# Side-chain substitutions in a nanobody designed against EngB

The target was the probable bacterial GTP-binding protein EngB: MDITSAEFVKGVVGSDGILFDGVPQVAFIGRSNVGKSSVINSLVNRNKLVKVGKKPGKTTELNFFSINERQVYFVDLPGYGYAKLGPSQRESIEKLISWYLLYSEVKPKMVVLILDIKAGVTDFDQQTIAMLKEQGHSFVIVANKIDKLNQKERSLRMSEIRKEAGTEEVIAYSAKDKKGVEELLAAIS

The starting nanobody, numbered sequentially along its chain, was: EVQLVESGGGLVQAGGSLRLFCAASGFVFIFYLIAWLRQAPGKRREWVALINAARTATYADSVKDRFTISRDNAKNTVSLQMNSLKPEDTAIYFCARRDDGDYDLWGQGTQVTVSS

The predicted pose of the binder on its target:
Amino acid sequence: MDITSAEFVKGVVGSDGILFDGVPQVAFIGRSNVGKSSVINSLVNRNKLVKVGKKPGKTTELNFFSINERQVYFVDLPGYGYAKLGPSQRESIEKLISWYLLYSEVKPKMVVLILDIKAGVTDFDQQTIAMLKEQGHSFVIVANKIDKLNQKERSLRMSEIRKEAGTEEVIAYSAKDKKGVEELLAAIS
Amino acid sequence: EVQLVESGGGLVQAGGSLRLFCAASGFVFIFYLIAWLRQAPGKRREWVALINAARTATYADSVKDRFTISRDNAKNTVSLQMNSLKPEDTAIYFCARRDDGDYDLWGQGTQVTVSS
């Protein structure tokens, strides 16, 4: 797909009409420091469409972005595994993510799991993959920050990630260098 | 409160069976791998079994084919079915939550004693 427009619609914290209004959804998930916002912004060719949280202590939300005037929603899930959050905020994020993926009955067209290529498949990534497989969600993995590795290191890490994740659907990506954008657009089209 | 609570330990004769339970509360259970570990008198704590959200399990070689780890994500529980018990299985058994490669939450442990 060619992305010609992208606009923020709303944040939701649970059941809402936007979840079932007939527009397909592409969900984005990852740990808070993997560059998820940068990946989304690079896809839509916008610098700051997806923002870091507006203020400390703001509610955790699923953020909906209308792509090509409601042809598809990008759904930005909150980052998980961020140790600096208090226990209550961490639990709220985990509840919202698990609700969307397991209990909401939403069937995303695609779930995009972003990870840092240097960190590889973390425990949270393995649990996310397990949840996606159990619910039968279609998913693809984005191994972000390949610009931090030379080609030999990148090839080894990509092979390890495919093995650890149990899938060949892994895209080498750099939001900084805009590498992998065409492959990701094709996978979510 | 964030906690894990073990139960089901006791005294059993060699060749017998025992089922341990671990109840989780205060956290989103599905987001974590849960393990059983054990510590025999005078020995270091050793890993026994691990289970992920999809109920895929792995086992230490010493218990493979005798022990079965299971989880119930709706009830936030993990169990360890221990069959064909040997005196060498005598230990305090702990359930633990794995967070990013480390165990960051432990139960109090439950004693399992296997008599010959």

All structures and effects on binding described here were computed, not measured.

## Val28Trp, Tyr32Glu and Arg55Ala

In the starting design, the initial reference, CDR1 Val28 lay against target Glu94 and Lys95, and Tyr32 hydrogen-bonded to target Arg90, Glu94 and Gln127. CDR2 Arg55 formed a salt bridge with target Glu134. Replacing all three was predicted to impair binding severely. The variant could not be placed reliably, perhaps partly because Glu32 would bring negative charge close to Glu94.

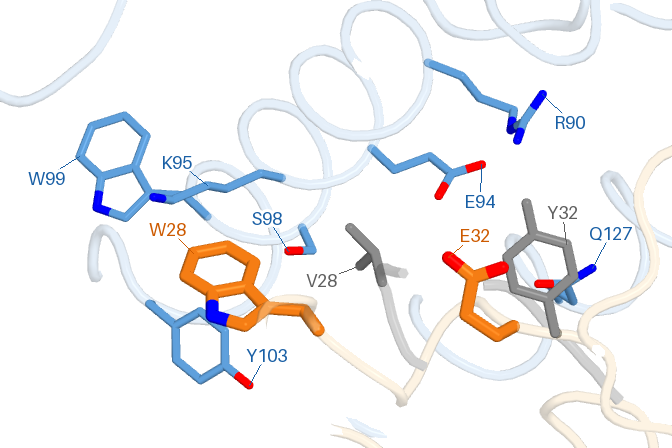
Val28Trp and Tyr32Glu near target Arg90, Glu94, Lys95 and Gln127, with old side chains gray, new ones orange and target residues blue. These views use one predicted model apiece and draw its polar contacts as dashes; the text goes by what most predictions agree on, which may be fewer bonds.

## Tyr32Trp

Tyr32, which packed against target Glu94 as well as forming hydrogen bonds, was next replaced alone. The variant scored below the reference, and its position was uncertain. The larger indole probably could not reproduce the fit and hydrogen bonding of the phenol.

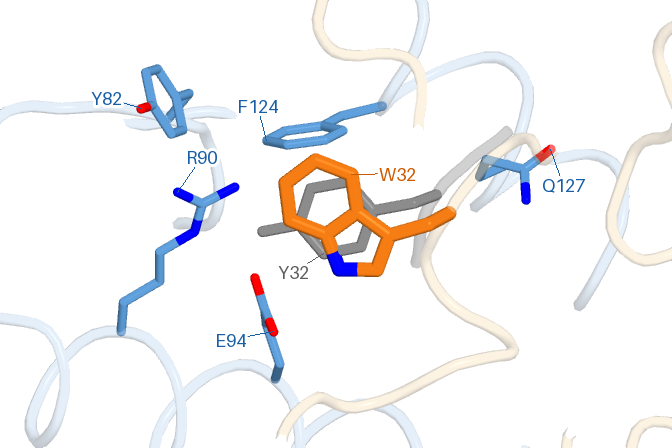
Tyr32Trp beside target Arg90, Glu94, Phe124 and Gln127.

## Phe31Trp and Arg55Asn

CDR1 Phe31 sat among target Tyr80, Glu94, Ile97, Ser98, Phe124 and Met131, while Arg55 paired with Glu134. The two substitutions were predicted to improve binding, and this variant became the reference. Trp31 kept those neighbors except Ser98, Asn55 made no lasting contact, and binder Asp100 lost a backbone hydrogen bond to target Asp123. The Arg55 salt bridge thus appeared dispensable, but the contacts did not explain the gain.

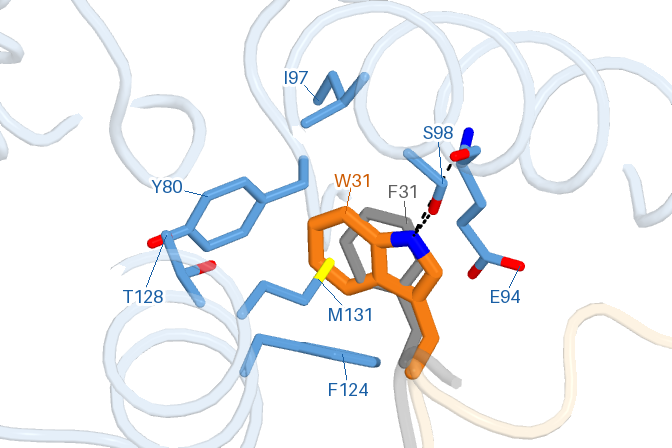
Phe31Trp among target Tyr80, Ile97, Phe124 and Met131.

## Val28Thr, Ala53Ser and Arg98Lys

Val28 contacted target Glu94 and Lys95, the backbone of CDR2 Ala53 bonded to target Gln127, and CDR3 Arg98 paired with target Asp123. The calculation strongly disfavored the combination. Lys98 preserved the salt bridge, but Thr28 and Ser53 only grazed the target, and binder Ile30 lost contact with target Met131. Small polar side chains may have suited these two sites poorly.

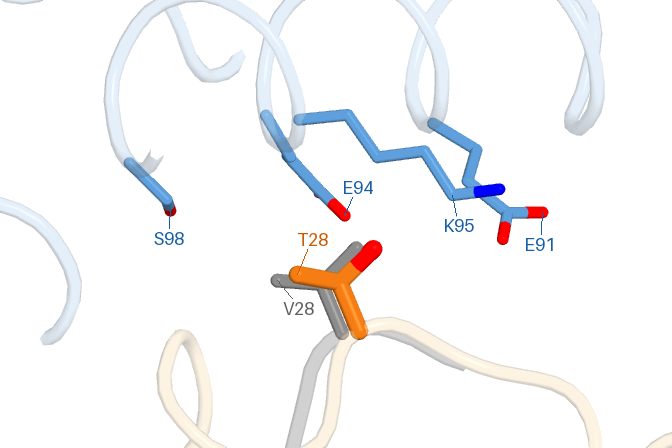
Val28Thr near target Glu91, Glu94, Lys95 and Ser98.

## Asn52Ile and Asp100Trp

In the reference, CDR2 Asn52 hydrogen-bonded to target Gln126, and CDR3 Asp100 formed a salt bridge with target Arg31 while resting on Phe124. The double variant was expected to be a much weaker binder. No dependable complex emerged, plausibly because neither hydrophobic replacement could supply the original polar interaction.

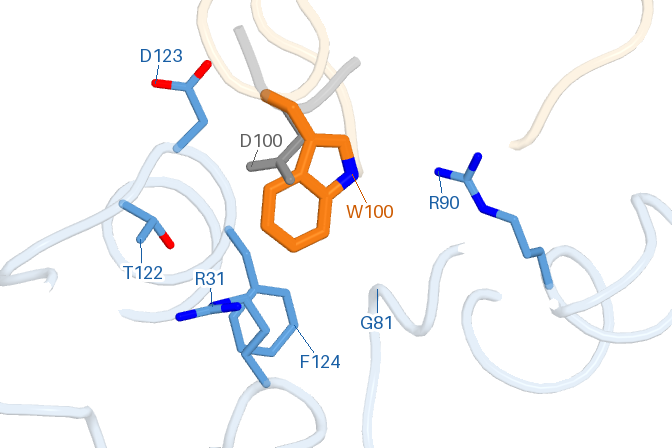
Asp100Trp near target Arg31, Thr122, Asp123 and Phe124.

## Asp99Asn and Asp100Phe

These neighboring CDR3 aspartates paired with target Arg90 and Arg31, respectively. Substituting both was predicted to diminish binding sharply, leaving the binding mode unresolved. Removal of two complementary charges was the likely cause, although their contributions could not be separated.

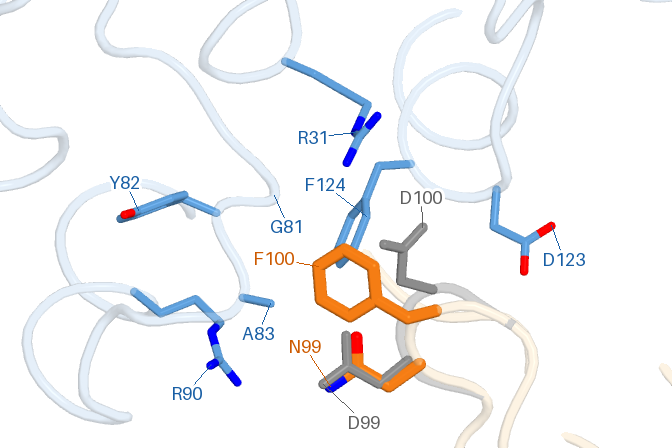
Asp99Asn and Asp100Phe near target Arg31, Arg90 and Phe124.

## Ala53Phe

Ala53 engaged target Gln127 through its backbone alone. The phenylalanine variant scored above the reference and replaced it. Phe53 retained that hydrogen bond and added packing against target Leu102, Ala130, Met131 and Glu134. Its ring probably covered a largely hydrophobic helical surface beyond the reach of a methyl group.

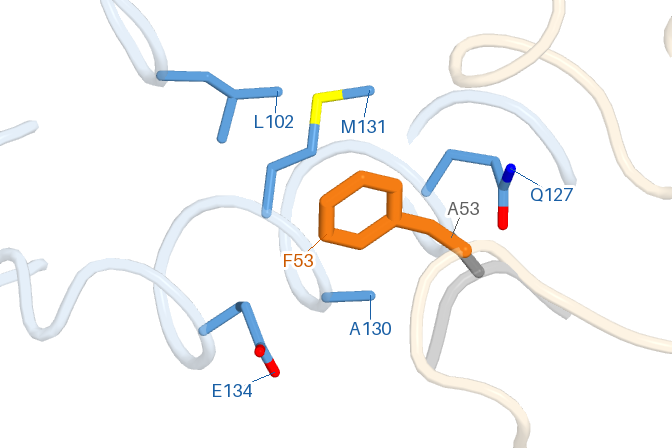
Ala53Phe beside target Leu102, Ala130, Met131 and Glu134.

## Trp31Phe

Trp31, which contacted target Tyr80, Glu94, Ile97, Phe124 and Met131, was returned to phenylalanine. Predicted binding was essentially unchanged, and Trp31 was retained. Phe31 kept all these contacts except Met131. Elsewhere, binder Asp99 gained a hydrogen bond to Tyr80, Tyr32 lost contact with Phe124, and binder Arg97 approached the like-charged target Arg90. Either aromatic ring appeared adequate here.

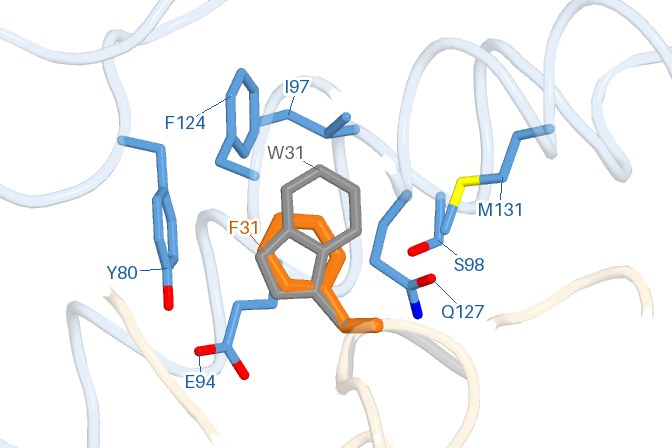
Trp31Phe among target Tyr80, Ile97, Phe124 and Met131.

## Tyr32Leu, Phe53Asn and Ala54Asn

Tyr32 touched target Glu94, Phe124 and Gln127, Phe53 covered the patch around target Met131, and CDR2 Ala54 brushed target Ala130 and Glu134. The triple variant scored far below the reference and had no well-defined orientation. Losing two well-packed rings probably mattered more than altering the peripheral alanine.

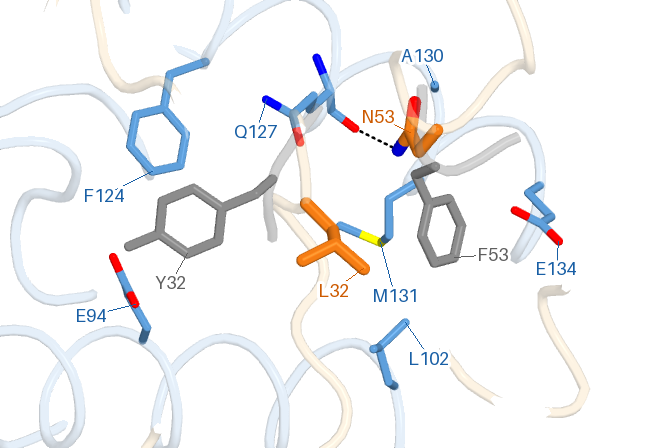
Tyr32Leu and Phe53Asn near target Glu94, Leu102, Phe124 and Met131.

## Arg98Lys

Arg98 packed against target Asp123 and formed a salt bridge with it. Lysine alone scored level with the reference and was not adopted in this round. Both interactions persisted, suggesting that either long, positive side chain sufficed. Binder Asp100 gained hydrogen bonds to the backbone of target Asp123 and Phe124, perhaps offset by its proximity to the Asp123 charge.

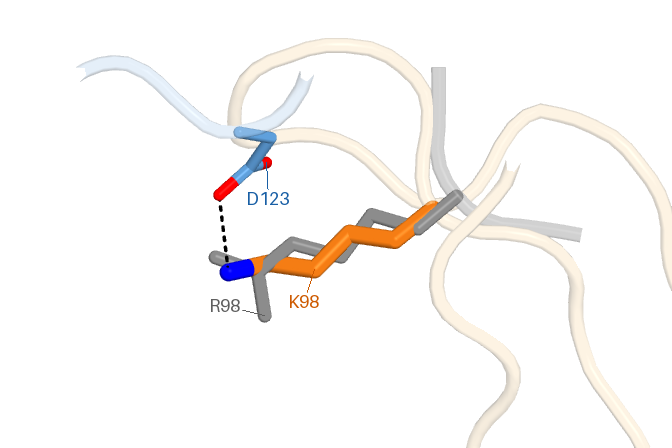
Arg98Lys beside target Asp123.

## Val28Pro and Trp31Met

Val28 lay against target Glu91, Glu94 and Lys95, and Trp31 occupied the site lined by target Tyr80 and Ile97. The pair of substitutions was disfavored by the calculation. Pro28 kept valine's contacts, whereas Met31 reached Ser98 but lost Tyr80 and Ile97. A flexible chain may have filled this site less well than a ring, though a backbone effect of proline could not be excluded.

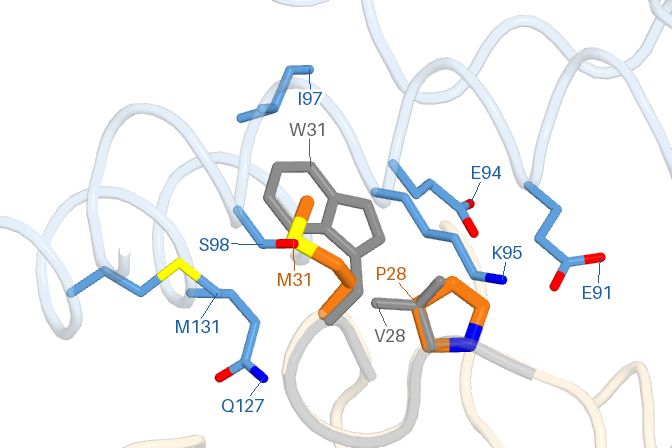
Val28Pro and Trp31Met near target Glu94, Lys95, Ile97 and Met131.

## Val28Tyr, Arg98Lys and Asp102Pro

Val28 touched target Glu91, Glu94 and Lys95, Arg98 paired with target Asp123, and CDR3 Asp102 had no persistent partner. Together the substitutions were predicted to boost binding, and all three entered the reference.

Tyr28 extended its packing to target Ser98, Lys98 kept the salt bridge, and Pro102 made no stable contact. New hydrogen bonds joined the Trp31 backbone to target Gln127, and Asp100 to target Thr122 and the Asp123 backbone. Since Lys98 alone had been neutral, broader packing by tyrosine or loop stiffening by proline may have contributed, but neither was isolated.

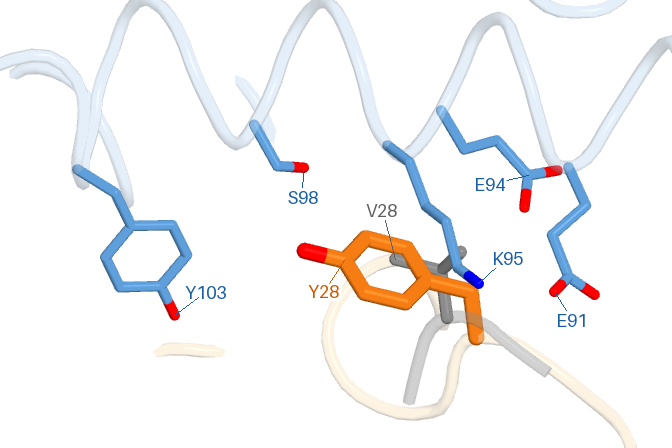
Val28Tyr along target Glu91, Glu94, Lys95 and Ser98.

## Asp100Ile

Asp100 now paired with target Arg31 and hydrogen-bonded to Thr122 and the backbone of Asp123 and Phe124, despite the nearby Asp123 charge. Isoleucine was predicted to impair binding greatly. It packed against target Tyr80, Gly81 and Phe124 but made none of the polar interactions, and binder Gly101 lost its backbone bond to Asp123. Hydrophobic contact apparently could not replace the carboxylate network.

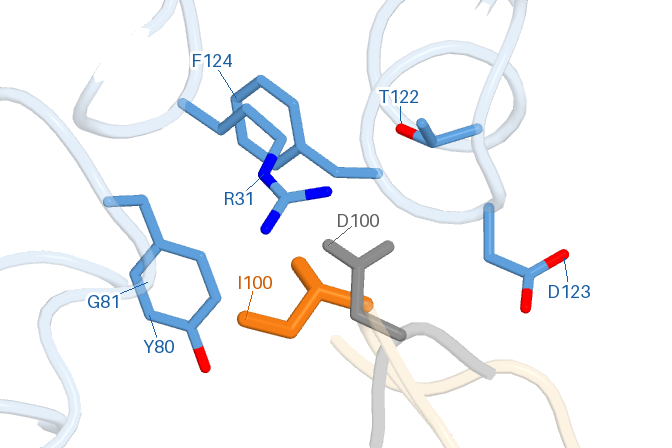
Asp100Ile near target Arg31, Tyr80, Thr122 and Phe124.

## Tyr32Asn, Phe53Tyr and Asp100Lys

Tyr32 bonded to target Glu94, Phe53 packed around target Met131, and Asp100 paired with target Arg31. The combined variant was strongly disfavored, and no credible arrangement was obtained. Lys100 would face a like charge and Asn32 would forfeit aromatic packing, so the result said little about Tyr53 itself.

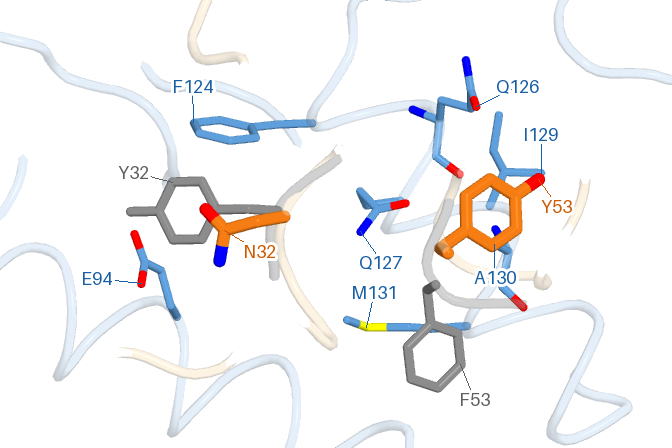
Tyr32Asn and Phe53Tyr, superimposed on the reference pose, near target Glu94, Phe124, Gln127 and Met131.

## Asp100Glu

Asp100, which linked target Arg31 with residues 122 to 124, was lengthened by one methylene group. The variant was expected to be a far weaker binder, and its placement was unreliable. Because the charge was conserved, the site probably also required the shorter reach of aspartate.

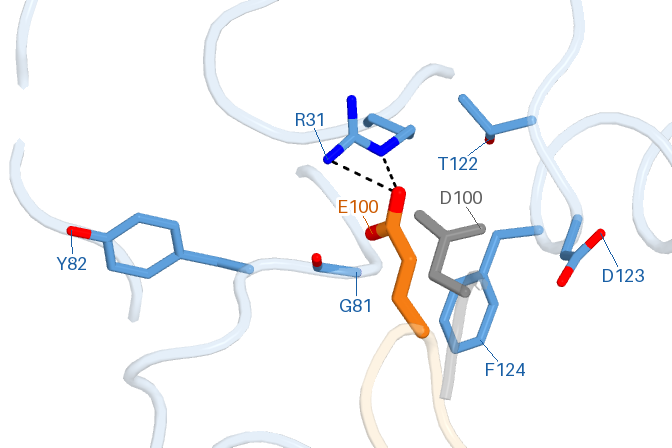
Asp100Glu near target Arg31, Thr122, Asp123 and Phe124.

## Tyr28Val and Phe53Ala

Tyr28, lying along target Glu91, Glu94, Lys95 and Ser98, and Phe53, covering the patch around target Met131, were returned to their starting residues. The variant scored far below the reference. Val28 touched only Glu94 and Lys95, and Ala53 kept only its backbone bond to target Gln127. Trp31 exchanged its own Gln127 bond for bonds to Ser98 and the Glu94 backbone, which apparently could not offset the lost packing.

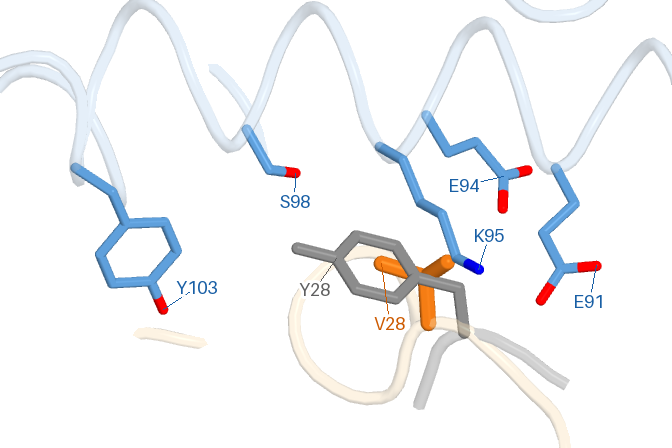
Tyr28Val near target Glu91, Glu94, Lys95 and Ser98.

## Phe53Thr and Asp100Tyr

Phe53 packed against target Leu102, Ala130, Met131 and Glu134, while Asp100 held the polar network around target Arg31. Their joint replacement was predicted to diminish binding markedly, and no trustworthy complex resulted. Threonine was presumably too small for the first site, and tyrosine lacked the charge and compactness suited to the second.

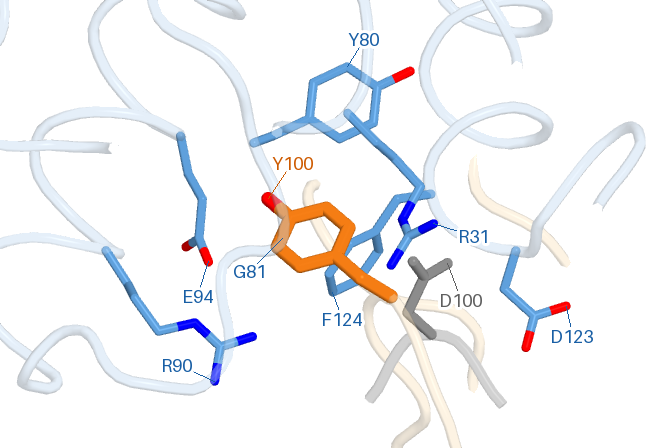
Asp100Tyr, superimposed on the reference pose, near target Arg31, Tyr80, Asp123 and Phe124.

## The resulting design and the preferences of EngB

The best design came from the twelfth round and carried Val28Tyr, Phe31Trp, Ala53Phe, Arg55Asn, Arg98Lys and Asp102Pro. It scored far above the starting nanobody, with a confidently predicted interface.

Its sequence was: EVQLVESGGGLVQAGGSLRLFCAASGFYFIWYLIAWLRQAPGKRREWVALINFANTATYADSVKDRFTISRDNAKNTVSLQMNSLKPEDTAIYFCARKDDGPYDLWGQGTQVTVSS

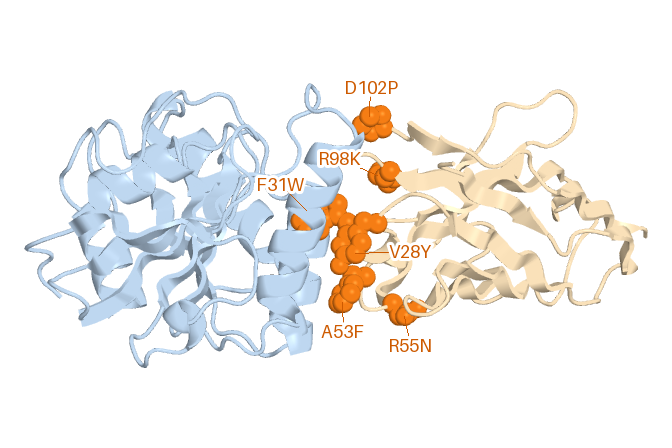
The final complex, with the target pale blue, the binder pale orange and side chains differing from the start as orange spheres.

The predictions favored aromatic packing by CDR1 and CDR2 against the target helices. Binder position 31 accepted tryptophan or phenylalanine near target Tyr80 and Ile97, position 32 preferred tyrosine beside Glu94, and position 53 benefited from phenylalanine over Leu102, Ala130 and Met131. Tyr28 was favored too, though only tested alongside other substitutions. The backbones of binder residues 30, 31, 32 and 53 all bonded to target Gln127, while Arg55 appeared unnecessary.

In CDR3, the predictions favored complementary charges: lysine or arginine at 98 for target Asp123, aspartate at 100 for Arg31 and, less certainly, aspartate at 99 for Arg90. The changes to avoid were shrinking the rings at 28 and 53 together, replacing Tyr32 and, most clearly, replacing Asp100, where even glutamate was predicted to impair binding severely.